The starting design is a nanobody that sits with all three of its CDR loops against the bacterial large ribosomal subunit protein uL30, covering a patch made of β-strands and a neighboring helix.

Target sequence: MAKMAKTFVVTLKRSTIKCTQDQKDAVRVLGLKKIRQTVEVKDSAAARGNIMKVQHLIDVEVKG

Starting nanobody: QVQLVESGGGLVQAGGSLTLSCVASGRTSLILSSGWFRQAPGKEREFVAAIYVLGGRTNYADSVKGRFTISRDDAKNTVYLQMNSLKPEETAVYYCAASRRLRTRLRLEDVDYWGQGTQVTVSS

A model of the two together, with the target as the first chain:
């Protein structure tokens, strides 16, 4: 049974200026610095946790 | 490919409750957002509720907030819509929807997979 780790393609769509510090930190840990920036993030418990905190700011797509 | 199958529709009196279910099969790992849209006779298909796979965050149309609850059972690949305090104007065909994308909102144009629909009829 082949198991491929999922990769998320994450794009920052909205400013973090009105966000809590925890939300700002989640965006930074994901590697997002600018609106419209896209990063690839491997699926992990940590990545999902950060994505969950800031779902309202980002677009996500499964790569592949 | 993904297949969506709705169930739970039917006839109910105003003020009553129904639970809709949507079972996903196939390549369900592609789904990042799920939701429900509805279409009343003579009207366009409209958003009802969405749930996002990566954290269970939900979004609701203003007209159903406080009365409808969307939820998900990941083990069963099933999304539920609990509809309480139903009104006659909520009579419609309800469609399960799924998207490969997770955006701020689940938009009609982002839906990649649709179910066949289940009829909900709310009588006076």
């Amino acid at each position: 049974m082949a198991k491929m780790a999922k990769t998320f393609v994450v794009t920052l769509k909205r400013s973090t200026i009105k966000c809590t510090q925890d939300q700002k930190d989640a965006v930074r840990v994901l590697g997002l610095k600018k609106i419209r920036q896209t990063v690839e993030v491997k699926d992990s418990a940590a990545a999902r946790g950060n994505i969950m905190k800031v779902q309202h700011l980002i677009d996500v797509e499964v790569k592949g | 490919q993904v297949q969506l199958v709705e169930s739970g529709g039917g006839l109910v009196q105003a003020g009553g409750s129904l639970t809709l279910s949507c079972v996903a099969s196939g390549r369900t790992s592609l789904i990042l957002s799920s939701g429900w849209f509805r279409q009343a006779p003579g009207k366009e298909r409209e958003f009802v509720a969405a749930i996002y796979v990566l954290g269970g965050r939900t979004n609701y149309a203003d007209s159903v907030k406080g009365r409808f609850t969307i939820s998900r059972d990941d083990a069963k690949n099933t999304v539920y819509l609990q509809m309480n305090s139903l009104k006659p104007e909520e009579t419609a065909v309800y469609y399960c929807a799924a998207s490969r994308r997770l955006r701020t909102r689940l938009r009609l144009e982002d839906v990649d997979y649709w179910g066949q629909g289940t009829q909900v009829t709310v009588s006076s």

Residues are numbered sequentially along each chain, without an antibody numbering scheme. All structures and binding outcomes here are computed, and none has been measured.

In CDR1, Leu32 lies across the target's Val60, Glu61 and Val62. In CDR2, Leu54 nestles between the target's Phe8 and its helix residues Arg48 and Ile51. CDR3 runs along the strand: Arg100 hydrogen-bonds to the backbone of target Gly64, Arg101 rests against Glu61, Leu102 touches Gln55 and pairs its backbone with that of Val60, and Arg103 forms a salt bridge with Asp59. Each mutant is made from, and compared with, the working design, meaning the best one so far.

## R100F and R103P

What happens when two CDR3 arginines become phenylalanine and proline? The change is computed to be strongly unfavorable, and the mutant cannot be placed reliably on the target. Phenylalanine has no side-chain donor for the backbone of target Gly64, while proline has no charge for Asp59 and restricts the loop. Either loss could be responsible.

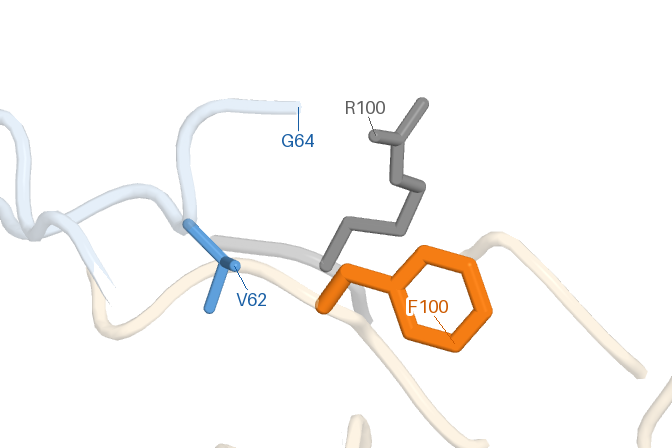
R100F beside target Val62 and Gly64, with the old side chain in gray, the new one in orange and target residues in blue. These views use one predicted model apiece and draw its polar contacts as dashes; only those that persist from model to model count as bonds in the text.

## L54E and L102Y

How do glutamate and tyrosine fare in place of two leucines? Together they are computed to be unfavorable, leaving the binding mode uncertain. Glutamate might pair with target Arg48, but it also brings charge next to the nonpolar Phe8 and Ile51, which is probably costly. Tyrosine adds bulk where Leu102 met target Gln55.

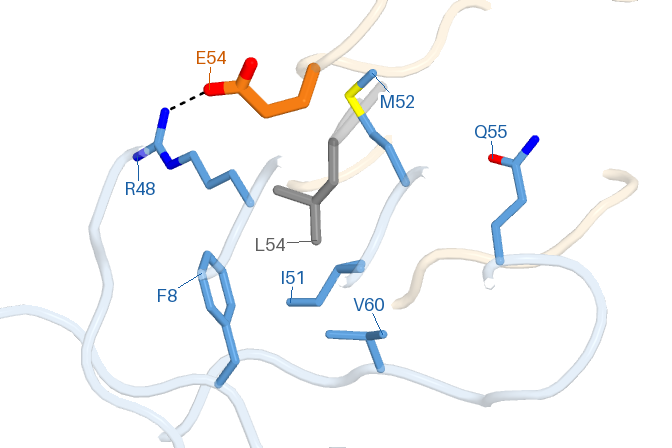
L54E among target Phe8, Arg48, Ile51 and Met52.

## S29F and T104V

Do greasier side chains at the rim matter? This pair is computed to be roughly neutral. Ser29 only grazed the target's Lys6 and Val62, and Phe29 settles against Met4 instead. Val104 brushes target Gln55 and His56, as lightly as threonine brushed Arg14 and His56. The working design stays as it is.

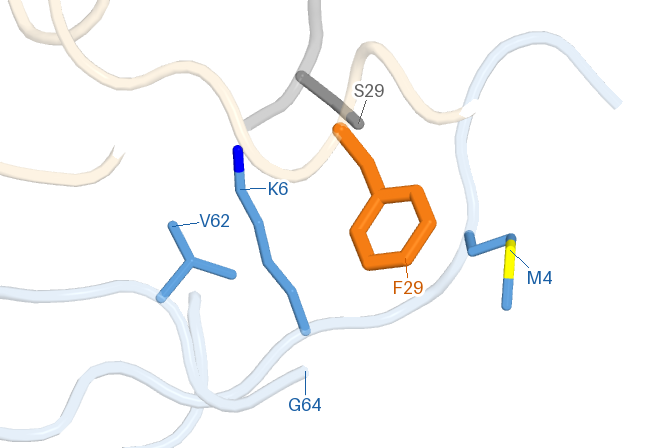
S29F near target Met4, Lys6 and Val62.

## R101F and L102G

What about a ring and a glycine in the middle of CDR3? The result is computed to be unfavorable, with no dependable pose. Phenylalanine removes the positive charge beside target Glu61. Glycine gives up the side-chain contact with Gln55 but can still make a backbone bond to Val60, so the lost charge is a plausible, though unproven, cause.

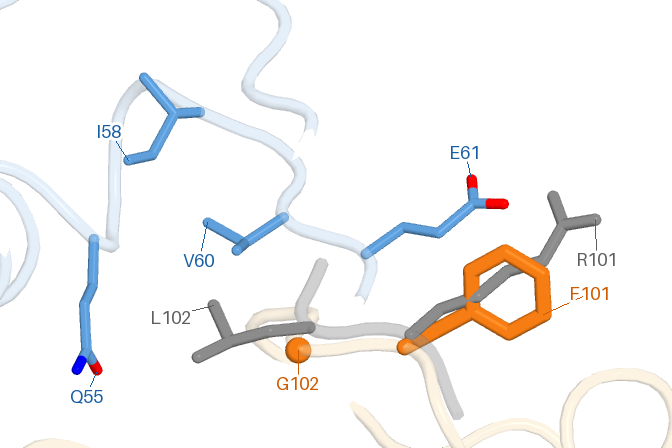
R101F and L102G alongside target Gln55, Val60 and Glu61.

## L32S and R100L

Can position 32 turn polar while position 100 turns nonpolar? The swap is computed to be highly unfavorable, and the mutant's placement becomes unclear. Serine is likely too small to cover the target's Val60 to Val62 stretch, and leucine cannot reproduce arginine's side-chain hydrogen bond to Gly64.

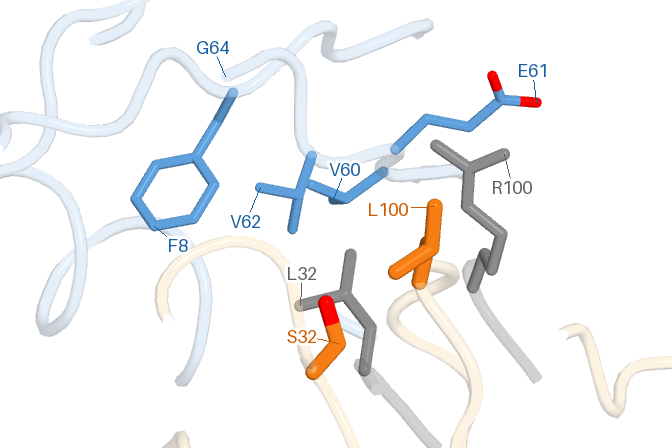
L32S and R100L near target Val60, Glu61, Val62 and Gly64.

## G55F and R57F

How does CDR2 respond to two phenylalanines? Their combined effect is computed to be unfavorable, and no trustworthy complex emerges. The binder's Gly55 lay lightly against target Met52 and Gln55, and Arg57 just reached Gln55. Such faint contacts explain little, though a ring replacing glycine could crowd the helix or strain the loop.

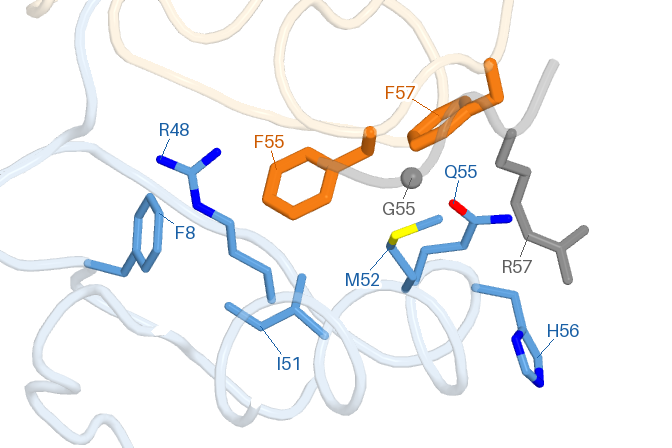
G55F and R57F facing target Met52, Gln55 and His56.

## L30T and L32W

What if one CDR1 leucine shrinks and the other grows? This mutant is computed to be very unfavorable, with no well-defined position on the target. Leu30 had only glancing contact with target Val62 and Gly64, whereas Leu32 sat firmly on the strand. Tryptophan may be too large there, although threonine could share the blame.

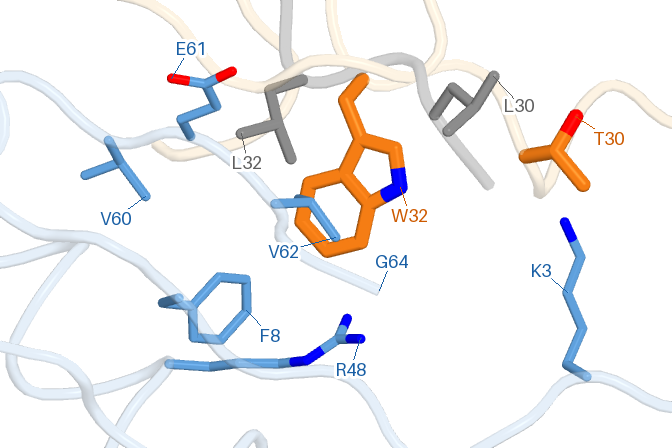
L30T and L32W near target Phe8, Val60, Val62 and Gly64.

## S29W and T104Y

Do large aromatics at the edges make a difference? The pair is computed to be about neutral. Trp29 leans on target Lys6 and Tyr104 on His56, both of which the old side chains only skimmed. These positions seem to have room, but the added contact brings no clear predicted gain, and neither mutation is kept.

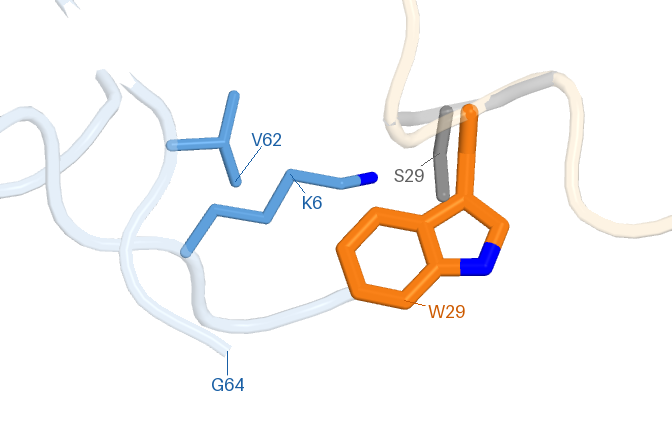
S29W beside target Lys6, Val62 and Gly64.

## G55R and L102Y

How does tyrosine at 102 do alongside arginine at 55? The combination is computed to be unfavorable and gives no reliable pose. Arginine puts a long, charged chain where glycine approached target Met52 and Gln55. Tyrosine may disturb the backbone pairing with target Val60, but both mutants carrying it have a second mutation, so its own cost is unknown.

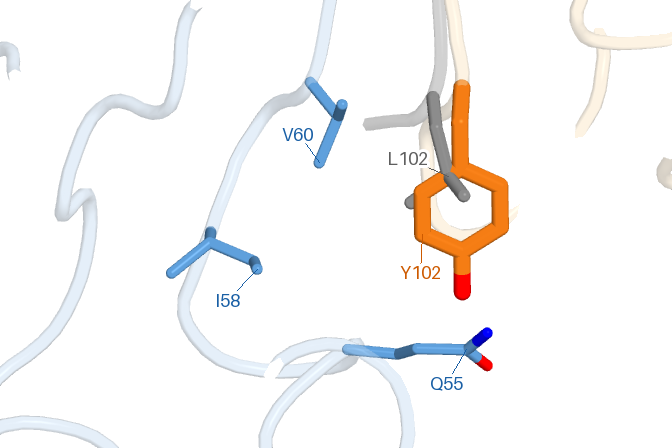
L102Y next to target Gln55, Ile58 and Val60.

## R100N and L102K

Can the positive charge move two places along CDR3? The move is computed to be unfavorable, and the docking becomes uncertain. Asparagine can donate hydrogen bonds but may be too short to reach target Gly64. Lysine places its charge by target Gln55 and Val60, neither of which offers an opposite one.

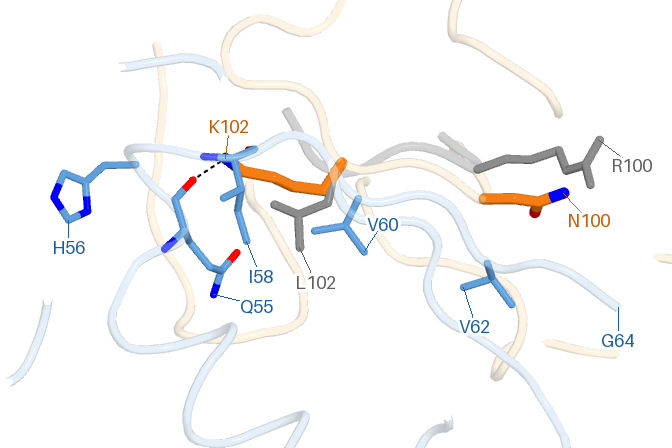
R100N and L102K near target Gln55, Val60, Val62 and Gly64.

## S29R and Y52L

What comes of an arginine in CDR1 and a leucine in CDR2? This mutant is computed to be favorable. Arg29 keeps serine's light contact with target Lys6 and Val62 and extends it to Lys63. Leu52 has no persistent target contact, where tyrosine grazed Gln55. The contacts do not explain the gain, and both mutations enter the working design.

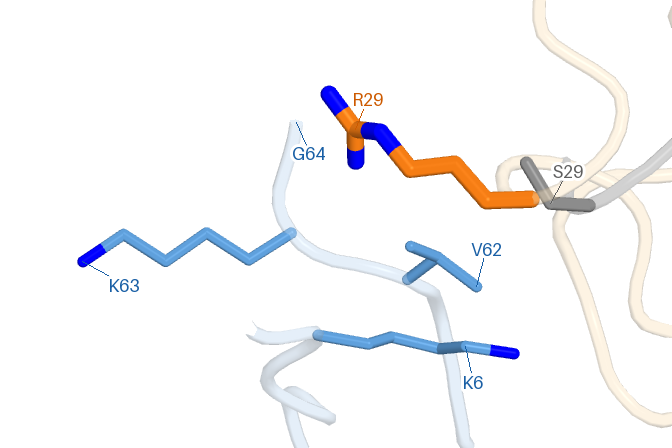
S29R near target Lys6, Val62 and Lys63.

## L54P and T104S

What do proline at 54 and serine at 104 do? They are computed to be sharply unfavorable, leaving no credible pose. In the working design, Leu54 sits against target Phe8 and Arg48, while Thr104 hardly reaches Gln55. Proline is the likelier cause, since it shortens a well-seated side chain and constrains the CDR2 backbone.

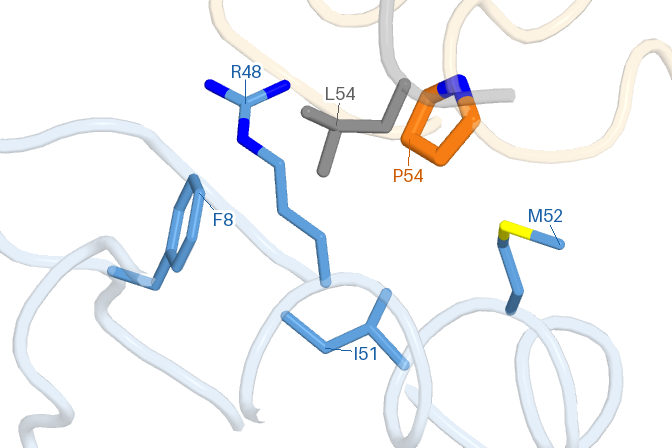
L54P opposite target Phe8, Arg48, Ile51 and Met52.

## R27F and L102G

What follows when glycine at 102 is paired with phenylalanine at 27? The net effect is computed to be neutral, so neither is adopted. Phe27 trades arginine's faint contact with target Gly64 for a place against Met4. Gly102 loses leucine's contacts with target Gln55, including a hydrogen bond, yet keeps the backbone pairing with Val60.

Elsewhere, the binder's Arg29 and Leu54 gain backbone hydrogen bonds to target Lys6 and Gln55, respectively. Position 102 may therefore matter mostly for its backbone, although these gains could mask a cost.

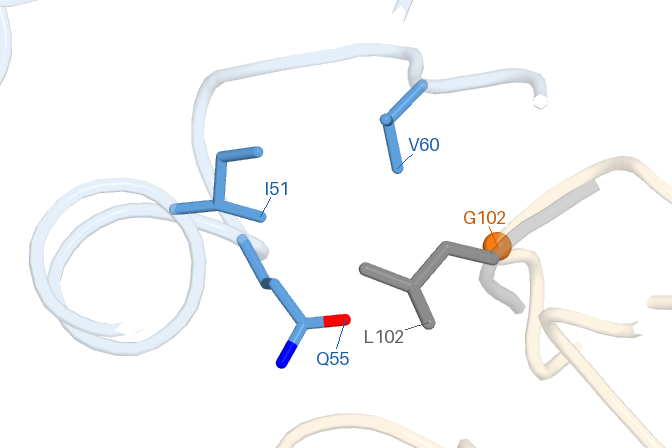
L102G beside target Ile51, Gln55 and Val60.

## R101W and R103N

How does CDR3 fare with tryptophan and asparagine at these positions? The computed effect is heavily unfavorable, and the mutant has no settled binding mode. In the working design, Arg101 and Arg103 form salt bridges with target Glu61 and Asp59. Neither replacement is charged, which suggests that this acidic strand needs positive partners.

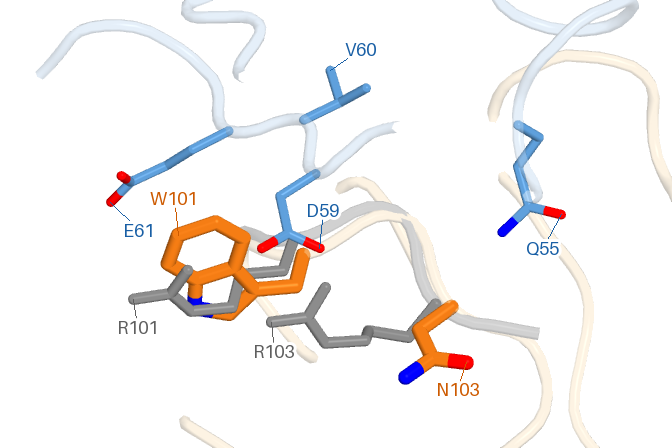
R101W and R103N facing target Asp59 and Glu61.

## L30I and L32I

Is isoleucine interchangeable with leucine in CDR1? The double swap is computed to be strongly unfavorable. Ile30 sits more firmly on target Val62 than leucine did. But where Leu32 spanned target Phe8, Val60, Glu61 and Val62, Ile32 retains only Val62. Isoleucine branches closer to the backbone, so shape appears to matter here as well as hydrophobicity.

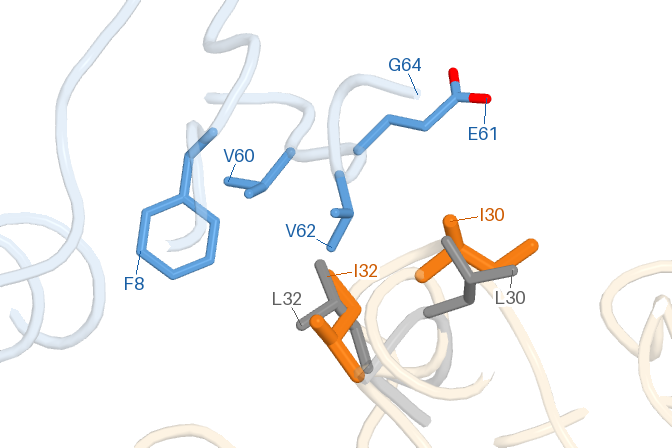
L30I and L32I against target Phe8, Val60, Glu61 and Val62.

## L52A and L54F

What if CDR2 gets smaller at 52 and larger at 54? This pairing is computed to be strongly favorable, and it becomes the working design. Leu54 reached target Phe8 and Arg48, and Phe54 covers both plus Ile51 and Met52. The binder's position 52 makes no lasting target contact before or after, while Arg29 gains a backbone hydrogen bond to target Lys6.

The broad ring plausibly fills the largely nonpolar hollow between strand and helix better than leucine, though this mutant cannot separate its effect from alanine's.

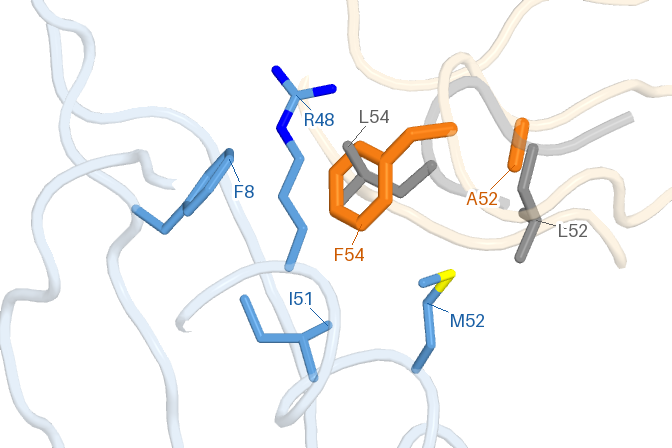
L52A and L54F by target Phe8, Arg48, Ile51 and Met52.

## A52L and T104V

What happens if leucine returns to 52, with valine at 104? The outcome is computed to be favorable, and both mutations are carried forward. The binder's Leu52 now rests on target Met52, which alanine did not reach, and Val104 brushes Gln55, where threonine had no consistent contact. Binder Arg57 also settles against Met52 and hydrogen-bonds to its backbone.

Leu52 lacked this contact before Phe54 arrived, so the two may work together. Since leucine is back and the prediction improves further, the previous gain evidently did not depend on alanine.

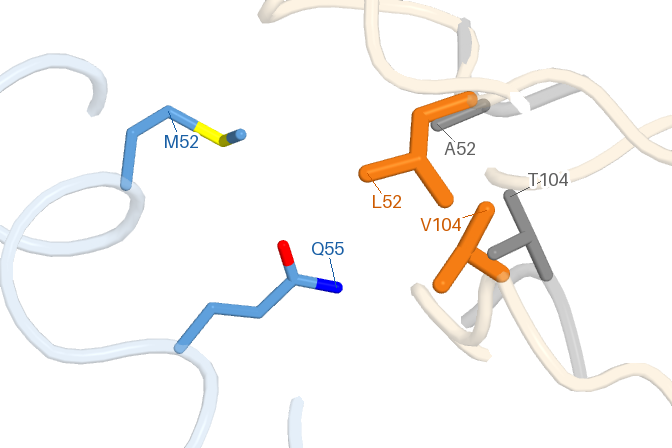
A52L and T104V near target Met52 and Gln55.

## F54L and R100S

How does leucine at 54 do now, combined with serine at 100? A large unfavorable change is computed. Leu54 keeps target Phe8 and Arg48 and adds a backbone hydrogen bond to Gln55, but loses Ile51 and Met52. Arg100 had a salt bridge to target Glu61, lay against Val62 and hydrogen-bonded to the backbones of Val62 and Gly64. Serine preserves only the backbone-to-backbone bond with Val62.

The binder also loses Leu30's contact with Val62, Leu52's with Met52 and Arg57's hydrogen bond to Met52. Both sides of the interface thin out, so both mutations probably contribute.

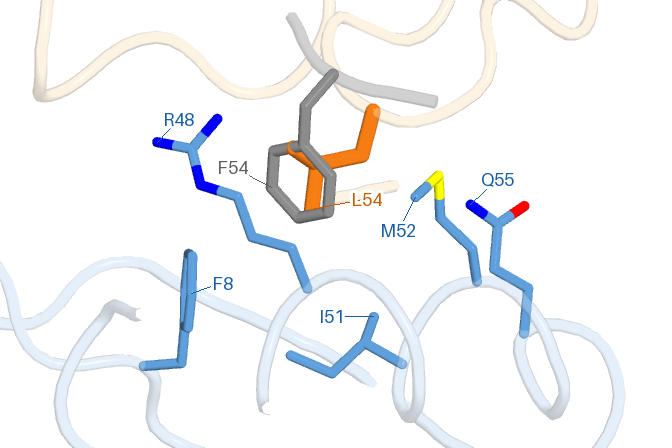
F54L among target Phe8, Arg48, Ile51, Met52 and Gln55.

## L30I and G55D

What about isoleucine at 30 with aspartate at 55? This mutant is computed to be very unfavorable. Leu30 sat snugly on target Val62, whereas Ile30 only skims Val62 and Gly64. Asp55 grazes target Met52, as glycine did.

Binder Phe54 gains a backbone hydrogen bond to target Arg48, and Val104 closes on Gln55. However, Arg29 and Arg57 lose their hydrogen bonds to target Lys6 and Met52, and Leu32 slips off Phe8. These scattered changes suggest that the whole nanobody shifts, which either mutation could cause.

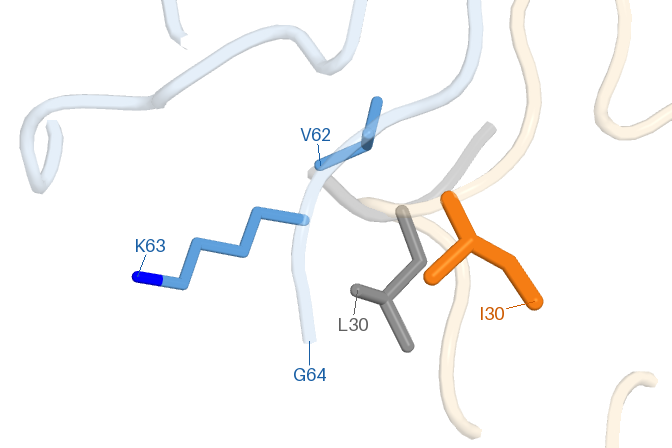
L30I beside target Val62, Lys63 and Gly64.

## The final design

The best design overall is the one produced by A52L and T104V. Relative to the start it carries S29R, Y52L, L54F and T104V. Its predicted binding is far more favorable, and its interface is modelled with confidence.

Final nanobody: QVQLVESGGGLVQAGGSLTLSCVASGRTRLILSSGWFRQAPGKEREFVAAILVFGGRTNYADSVKGRFTISRDDAKNTVYLQMNSLKPEETAVYYCAASRRLRVRLRLEDVDYWGQGTQVTVSS

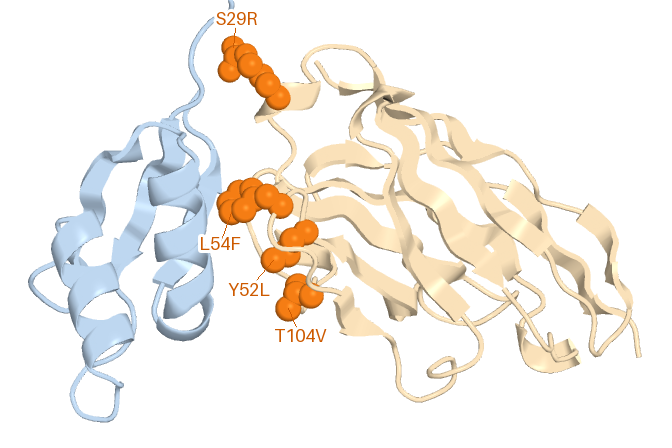
The final complex, with the target in pale blue, the binder in pale orange and side chains that differ from the start as orange spheres.

## What this target wants

Because the mutations came in pairs, lessons about single positions are inferences. Along the target's Asp59 to Gly64 stretch, the predictions favor a positively charged CDR3 that also pairs backbone to backbone. Binder Arg100 and Arg101 attend to Glu61, Arg103 bridges to Asp59, and positions 100 and 102 bond to the backbones of Val62 and Val60. Every mutant that replaces one of these arginines is computed to be unfavorable. Position 102 tolerates glycine in one setting, while mutants with tyrosine or lysine there fare poorly.

On the nonpolar surface, the predictions favor closely fitting hydrophobic side chains. Binder Phe54 fills the hollow among target Phe8, Arg48, Ile51 and Met52, with Leu52 and Arg57 closing around Met52. Leu32 spans target Phe8 and Val60 to Val62, with Leu30 beside it on Val62.

The predictions argue against glutamate or proline at binder position 54, against replacing Gly55, and against changing either CDR1 leucine, even to isoleucine. Binder positions 27, 29 and 104 look more permissive: the final design has arginine at 29 and valine at 104, but aromatic rings at these rim positions add contact without a clear predicted benefit.